The starting design is a 69-residue helical minibinder for which the modelling finds no reliable position on its target, a thioredoxin-like fold domain-containing protein from Pseudomonadota.

Target: MTLSGAASAGDDLVQARSFKADARAAARQKIPIMVLFSSPECHYCERVKREYLIPMQKDPAYRKKVIIREVTVDANTPLTDFDGTATTEATFAAFSKVFMVPTVKVFDARGNEASEAIVGLLIADFYFGYLEAAIEEGTRKMRGK

Starting design: QRSESAEARIQYLFQQYAQIVKDLDDPEEAEEAEKILKELMELTKENGDEENYYQARFNLKIIEKILNQ

Predicted structure:
């Protein structure tokens, strides 16, 4: 059990457990699923989470725009894929061709990549803009634009 | 003392790596990516850049899994 105030459930990104369930929510709201591929050993991943993704996950405006999930690329934790297939975080990351952490990918409700992947940590002044552009492109594709 | 040119080279190599792996299509590209990460590990170690050393080391583990397929 995480201690209150210092260890609340809102202190980290939601780990992916069922992309099938996430896809149903994404389809209902017509918003994309943004996935951070990360690892505990990755200092830049922690910066991306702390500076960008956790604040976005907490922001009510972004909860209406994007579903945010984390996949740990070297973990064998069970994960249900977009089509309902049982897999693991590591296998899903490999299948998604994630060869660097941090990597952010945006998916539609069918599990297709809906925007260009954001690979690595770019210059900080531009990173937020890349995230926003990826969300906007993913949303546009889901709404037939 | 570590030079600004070493820091610039480290950033350049990370950007080269990211570019290669964004659209990784064949074994020659994976071998090139591995070489870049090994150079990054050496350069960051010499420059005392612990954060980038561990970043390069972790990404090397990812690429080596591909090369062992």
């Amino acid at each position: 059990m995480t201690l209150s105030g210092a260890a609340s459930a809102g202190d980290d990104l939601v780990q992916a457990r069922s992309f099938k369930a996430d896809a149903r929510a994404a389809a209902r709201q017509k918003i994309p699923i943004m996935v951070l591929f990360s690892s505990p050993e990755c200092h830049y991943c922690e910066r991306v989470k702390r500076e960008y993704l956790i604040p976005m996950q907490k922001d009510p405006a972004y909860r209406k725009k994007v579903i945010i999930r984390e996949v740990t690329v070297d973990a064998n934790t069970p994960l249900t894929d977009f089509d309902g297939t049982a897999t693991t975080e590591a296998t899903f990351a490999a299948f998604s061709k994630v060869f660097m952490v941090p990597t952010v990918k945006v998916f539609d409700a069918r599990g297709n990549e809906a925007s260009e992947a954001i690979v690595g940590l770019l210059i900080a002044d531009f990173y937020f803009g890349y995230l926003e552009a990826a969300i906007e492109e993913g949303t546009r594709k889901m709404r037939g634009k | 003392q570590r030079s600004e040119s070493a820091e610039a080279r480290i950033q350049y190599l990370f950007q080269q790596y990211a570019q290669i792996v964004k659209d990784l299509d064949d074994p020659e590209e994976a071998e090139e990516a591995e070489k870049i990460l090994k150079e990054l590990m050496e350069l960051t170690k010499e420059n005392g850049d612990e954060e980038n050393y561990y970043q390069a080391r972790f990404n090397l583990k990812i690429i080596e899994k591909i090369l062992n397929q």

All structures and effects on binding here are computed rather than measured, reflecting how a structure prediction model judges the interface. Each trial alters the parent sequence, meaning the best design so far. Substituted residues always belong to the binder.

## Trial 1: Q11L

Gln11, in helix 1, has no dependable target partner. What happens when hydrophobic leucine replaces it?

Prediction: The substitution is predicted to be neutral, and the parent sequence stays. The binder still has no settled position.

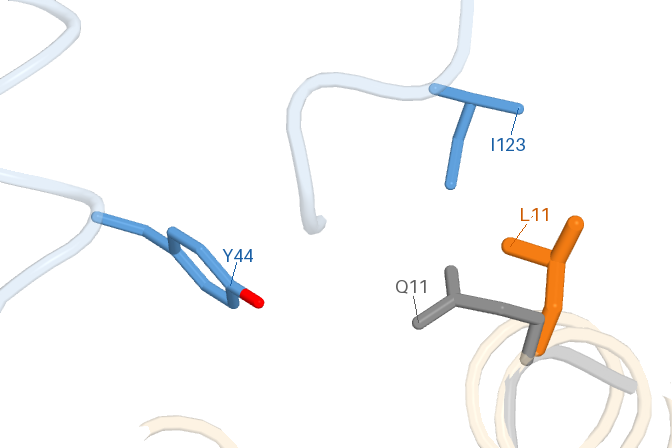
Q11L with target Tyr44 and Ile123; close-ups show the old side chain in gray, the new one in orange and target residues in blue. Dashes in these pictures mark polar contacts in a single prediction; only those that persist from model to model count as bonds in the text.

## Trial 2: I66V

Ile66, in helix 3, also has no contacts that can be trusted. Does trimming it by one carbon, to valine, matter?

Prediction: I66V is expected to help and is carried forward. The binder now docks in a defined way, with Val66 against target Phe99. The smaller hydrophobic side chain probably fits more easily beside that ring.

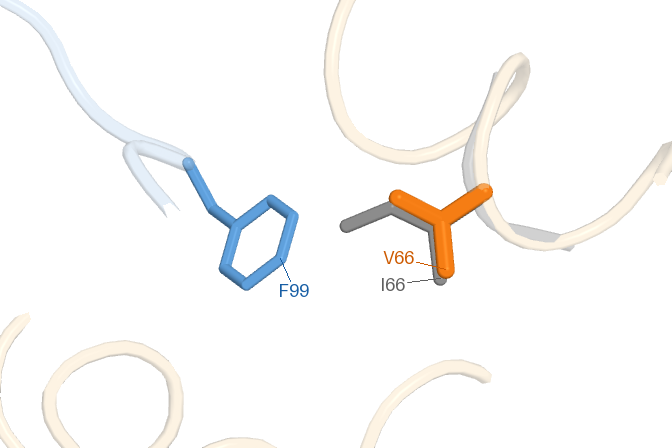
I66V beside target Phe99.

## Trial 3: Q55N+V66I

In helix 3, Gln55 rests on target Tyr44 and hydrogen-bonds to the backbone of target Val101, while Val66 meets target Phe99. What if the first shortens to asparagine and the second returns to isoleucine?

Prediction: The pair is predicted to be deleterious and is dropped. Docking becomes uncertain again. Undoing the previous gain may be explanation enough, so the effect of Asn55 is unclear.

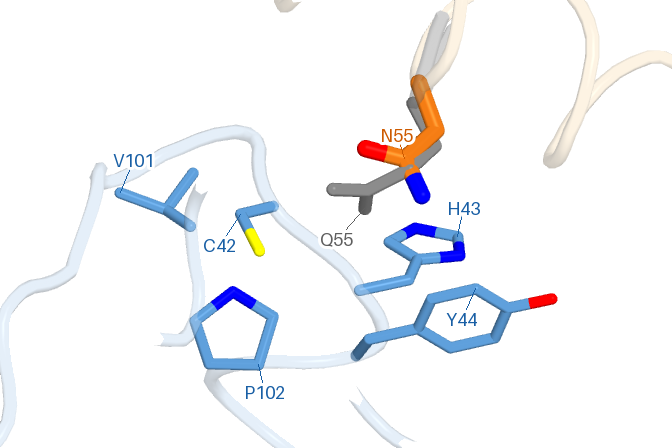
Q55N with target Tyr44, Val101 and their neighbours.

## Trial 4: F58W+N59D+I62V

Along helix 3, Phe58 lies against target Ser39, Glu41, Val73 and Val101. Asn59 touches target Met100 and hydrogen-bonds to the Val101 backbone, and Ile62 meets target Phe99. How do tryptophan, aspartate and valine fare in their places?

Prediction: Together they are expected to hurt, leaving the parent sequence unchanged. No clear binding arrangement emerges. Tryptophan may crowd its site, aspartate cannot donate a hydrogen bond as asparagine can, and valine has less reach, but any of these could be responsible.

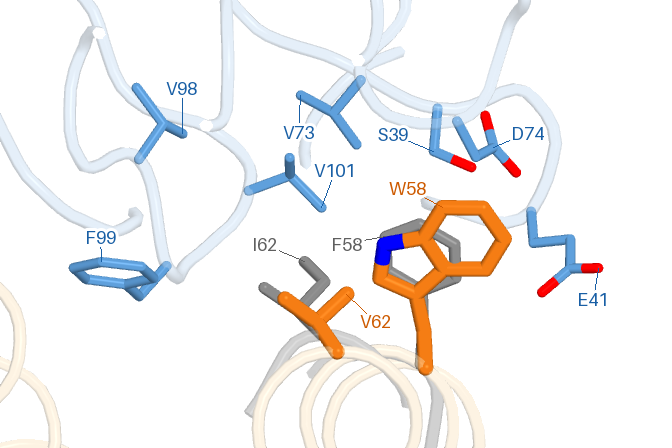
F58W+I62V overlaid on the parent's pose, with target residues including Val73, Phe99 and Val101.

## Trial 5: A18F

Ala18, in helix 1, sits against target Val119. What does a phenylalanine ring do here?

Prediction: A18F is predicted to be deleterious and is discarded. The binder loses its defined placement, suggesting that the helix passes too close to the target to admit a large side chain.

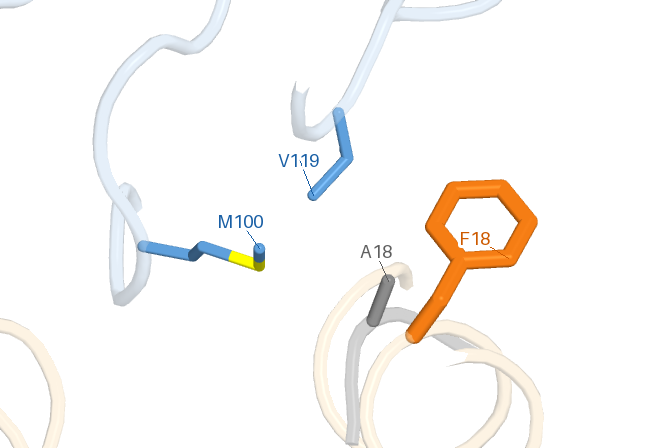
A18F beside target Met100 and Val119.

## Trial 6: L24P+F58G+N59V

Loop residue Leu24 touches target Phe99, Phe58 covers the patch around target Val73, and Asn59 bonds to the target's Val101 backbone. What follows from proline, glycine and valine at these positions?

Prediction: This set is expected to hurt and is not kept. The model cannot place the variant reliably. Losing the aromatic ring, losing the hydrogen-bonding amide and constraining the loop are all plausible causes.

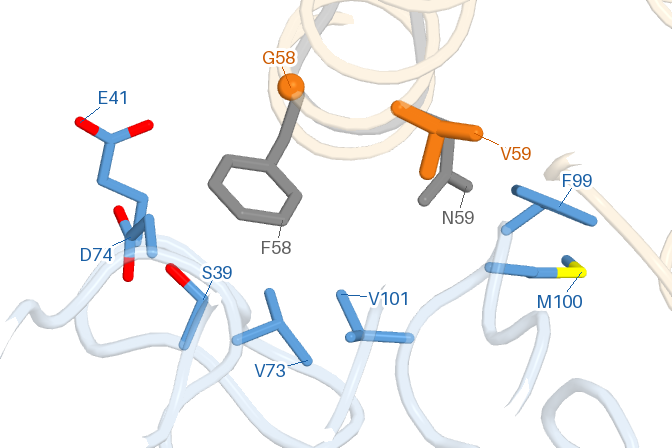
F58G+N59V overlaid on the parent's pose, with target residues including Val73, Met100 and Val101.

## Trial 7: L24R

Suppose Leu24 alone changes. How does arginine compare as a neighbour for target Phe99?

Prediction: Arginine is predicted to be deleterious, so leucine stays. The complex is no longer well defined. Phe99 probably favors a compact hydrophobic partner here over a long, charged one.

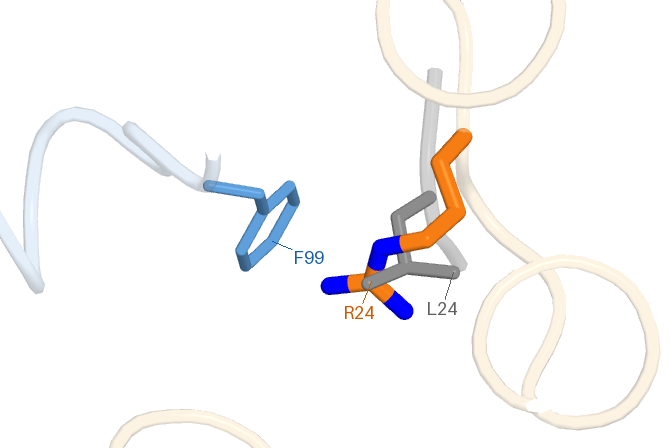
L24R beside target Phe99.

## Trial 8: Q55V

Gln55 reaches both target Tyr44 and the target's Val101 backbone. What is the effect of valine in its place?

Prediction: Q55V is expected to hurt and is set aside. With docking now uncertain, one inference is that short, branched valine cannot reach across to Tyr44 as glutamine does.

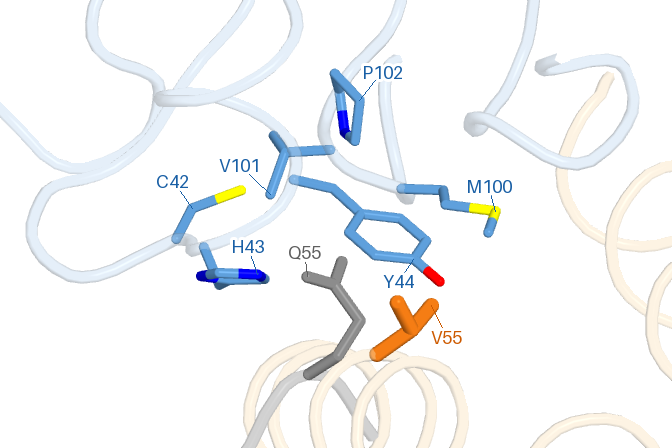
Q55V with target Tyr44, Val101 and their neighbours.

## Trial 9: K22T+L24D+F58E

Lys22, in helix 1, forms a salt bridge with target Glu116 and leans on target Val119. Leu24 meets target Phe99, and Phe58 covers a patch including target Glu41 and Val73. What if they become threonine, aspartate and glutamate?

Prediction: The combination is predicted to be deleterious, and the parent sequence stands. No trustworthy placement remains. Removing the salt bridge could contribute, as could putting negative charges against hydrophobic groups and near Glu41.

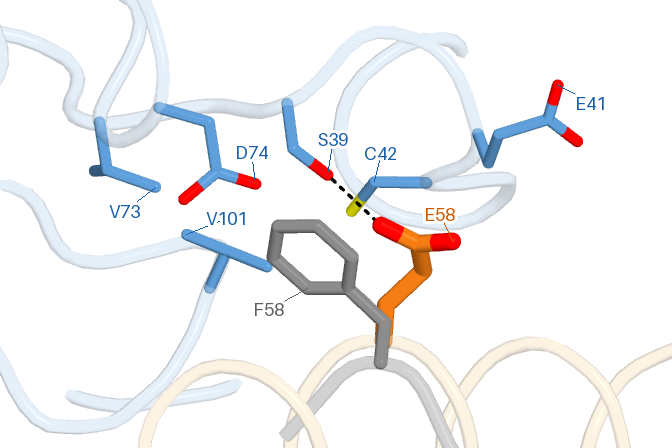
F58E with target residues including Ser39, Glu41, Val73 and Val101.

## Trial 10: E51I+I62L

In helix 3, Glu51 lies against target His43 and Ile62 against target Phe99. How does the design respond to isoleucine at 51 and leucine at 62?

Prediction: The pair is predicted to be strongly beneficial and enters the parent sequence. Ile51 keeps the His43 contact, while Leu62 reaches target Val73 and Met100 as well as Phe99. Elsewhere, binder Tyr17 gains contact with target Phe99, and binder Asn52 with target Tyr44. Leucine branches farther from the backbone than isoleucine and may fill this hydrophobic site better, though its share of the gain cannot be separated from that of Ile51.

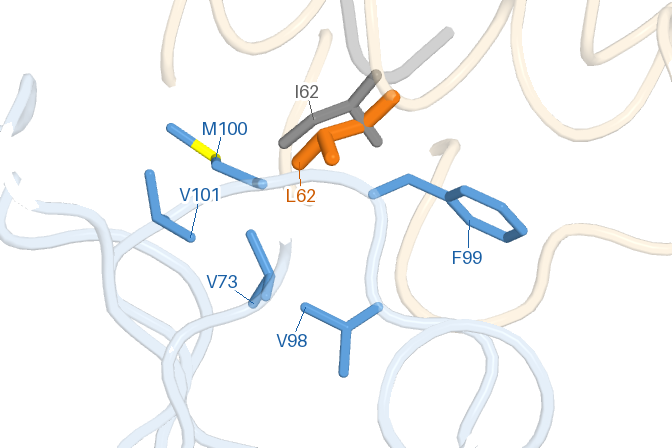
I62L with target Val73, Phe99, Met100 and their neighbours.

## Trial 11: V21A+Q55H+I63Y

Val21 in helix 1 and Ile63 in helix 3 both touch target Phe99. Gln55 now lies against target Cys42 and Tyr44 and hydrogen-bonds to the target backbone at His43 and Val101. What comes of alanine at 21, histidine at 55 and tyrosine at 63?

Prediction: These substitutions are expected to help, and all are kept. Ala21 only grazes the target, His55 rests on Tyr44 without the backbone hydrogen bonds, and Tyr63 stays on Phe99. Binder Val66 picks up target Ala94 and Lys97, and binder Gln69 also reaches Ala94. The added packing may explain the gain, and the hydrogen bonds from position 55 appear dispensable in this setting.

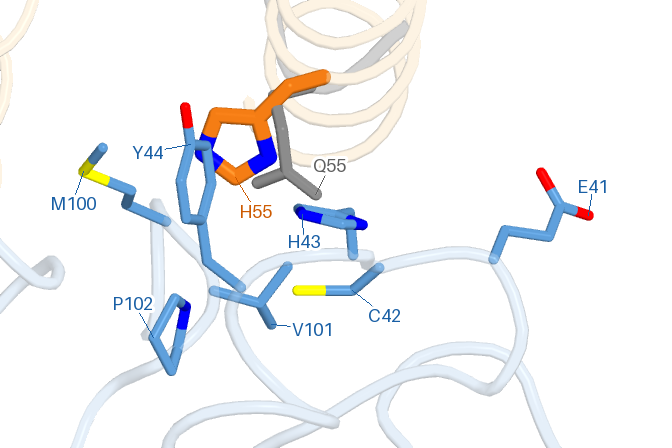
Q55H with target residues including Cys42, His43, Tyr44 and Val101.

## Trial 12: A21M+H55V+V66F

Ala21 brushes target Lys97, Phe99, Met100 and Val119. His55 meets target Tyr44, and Val66 meets target Ala94, Lys97 and Phe99. How do methionine, valine and phenylalanine compare?

Prediction: They are expected to hurt badly and are rejected. The binder has no convincing position. Valine at 55 was already unfavorable alone, and phenylalanine may overfill a site where even isoleucine did worse than valine.

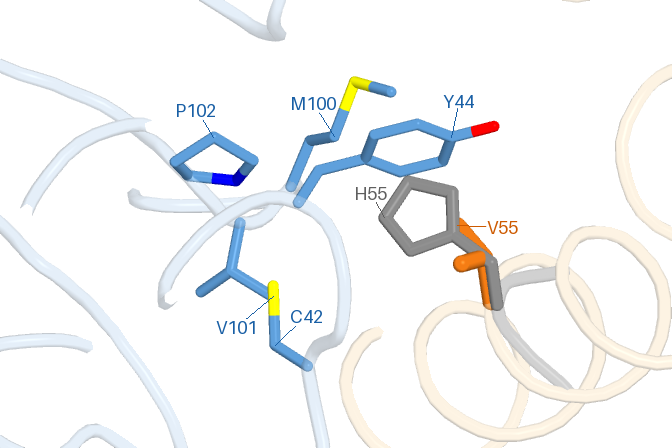
H55V overlaid on the parent's pose, with target residues including Cys42, Tyr44 and Val101.

## Trial 13: N47V+Y63L+K65W

Asn47, in helix 2, makes no consistent target contact. In helix 3, Tyr63 touches target Phe99, and Lys65 skims target Val73, Asp74 and Ala90. What happens with valine, leucine and tryptophan, respectively?

Prediction: The set is predicted to be beneficial and gives the new parent sequence. Leu63 keeps the Phe99 contact, while neither Val47 nor Trp65 steadily engages the target. Binder Ala21 and Leu67 now settle against Phe99, and Val66 loses target Lys97. A closer fit around Phe99 is a possible reason, but the contacts do not reveal which substitution produces it.

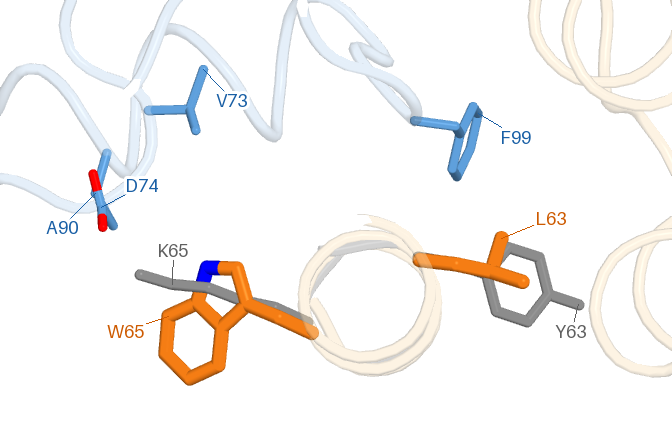
Y63L+K65W with target Val73, Asp74, Ala90 and Phe99.

## Trial 14: A18D+K22Q+H55M

Ala18 and Lys22 both touch target Val119, Lys22 pairs with target Glu116, and His55 lies on target Tyr44. What if they become aspartate, glutamine and methionine?

Prediction: A strongly deleterious effect is predicted, so none is retained. The docking is no longer reliable. Aspartate would press a charge against hydrophobic Val119, glutamine cannot form the salt bridge, and methionine offers Tyr44 no ring; each may contribute.

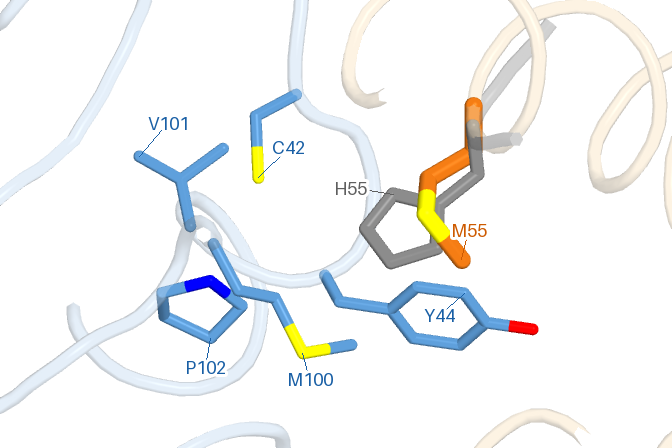
H55M overlaid on the parent's pose, with target residues including Cys42, Tyr44 and Val101.

## Trial 15: Q15G

Gln15, in helix 1, rests against target Leu122. Does removing its side chain make a difference?

Prediction: Glycine is predicted to be neutral, and the parent sequence keeps Gln15. Gly15 has no persistent target contact, which suggests that the glutamine's packing adds little.

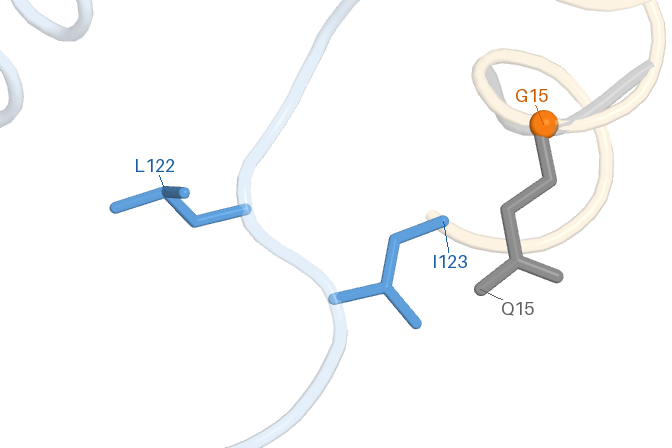
Q15G beside target Leu122 and Ile123.

## Trial 16: Y17R+F58D+L67R

Tyr17, in helix 1, touches target Phe99 and Met100 and hydrogen-bonds to the Phe99 backbone. In helix 3, Phe58 covers target Ser39, Glu41, Val73, Asp74 and Val101, and Leu67 meets Phe99. How do charged residues fare at these positions?

Prediction: They are expected to hurt greatly and are not adopted. The binder shifts on the target. Arg17 keeps the hydrogen bond and the Met100 contact but not the Phe99 packing, Arg67 has no stable partner, and Asp58 touches target Cys42 and hydrogen-bonds to His43. Binder Phe14, Ile51 and Asn59 gain packing, while Gln15, Ala21 and Lys22 lose some. The new interactions probably cannot make up for uncovering Phe99 and Val73.

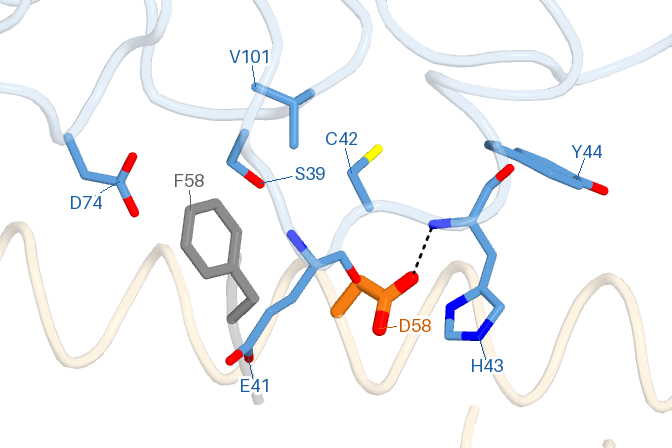
F58D with target residues including Glu41, Cys42, His43 and Asp74.

## Trial 17: A18E+A21G

In helix 1, Ala18 faces target Val119 and Ala21 faces target Phe99. What results from glutamate at 18 and glycine at 21?

Prediction: The pair is predicted to be highly deleterious, and the parent sequence is unchanged. The model no longer settles on a placement. Glutamate probably brings too much bulk and charge to a close contact, while glycine removes a methyl group from beside Phe99 and may loosen the helix.

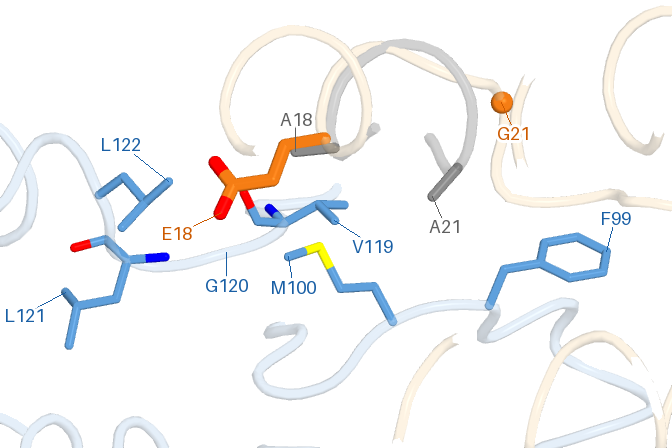
A18E+A21G overlaid on the parent's pose, with target residues including Phe99, Met100 and Val119.

## What this target wants from a binder

The best design comes from trial 13 and is predicted to bind far better than the start, with a confidently modelled interface. It carries V21A+N47V+E51I+Q55H+I62L+I63L+K65W+I66V.

Final design: QRSESAEARIQYLFQQYAQIAKDLDDPEEAEEAEKILKELMELTKEVGDEINYYHARFNLKLLEWVLNQ

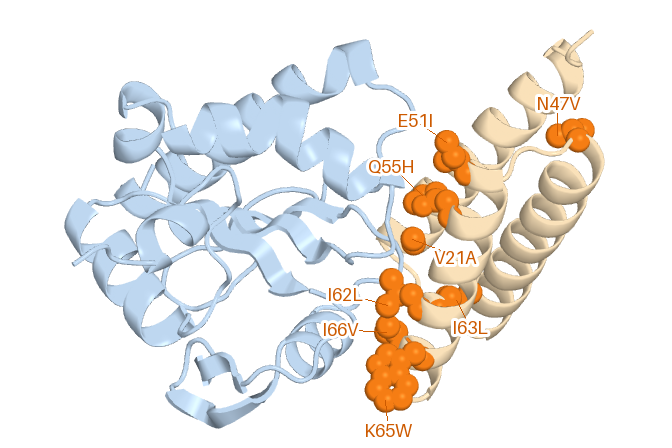
The final complex, with the target in pale blue, the binder in pale orange and side chains that differ from the start as orange spheres.

The predictions favor a hydrophobic enclosure for target Phe99, built from binder Tyr17, Ala21, Leu24, Leu62, Leu63, Val66 and Leu67. Single substitutions support leucine over arginine at 24 and valine over isoleucine at 66.

Along helix 3, the favored designs keep aromatic Phe58 against target Val73 and Val101, and the amide of Asn59 bonded to the Val101 backbone, although both positions were changed only in combinations. Binder Ile51 meets target His43, and binder Asn52 hydrogen-bonds to target Tyr44, which histidine or glutamine at 55 also reaches. On helix 1, the predictions favor small Ala18 against target Val119 and, less certainly, positively charged Lys22 beside target Glu116. Positions 11 and 15 tolerate the substitutions tried.

The predictions argue against bulk at 18 and 66, valine at 55, and charges in place of the hydrophobic side chains that face target Phe99, Val73 and Val119.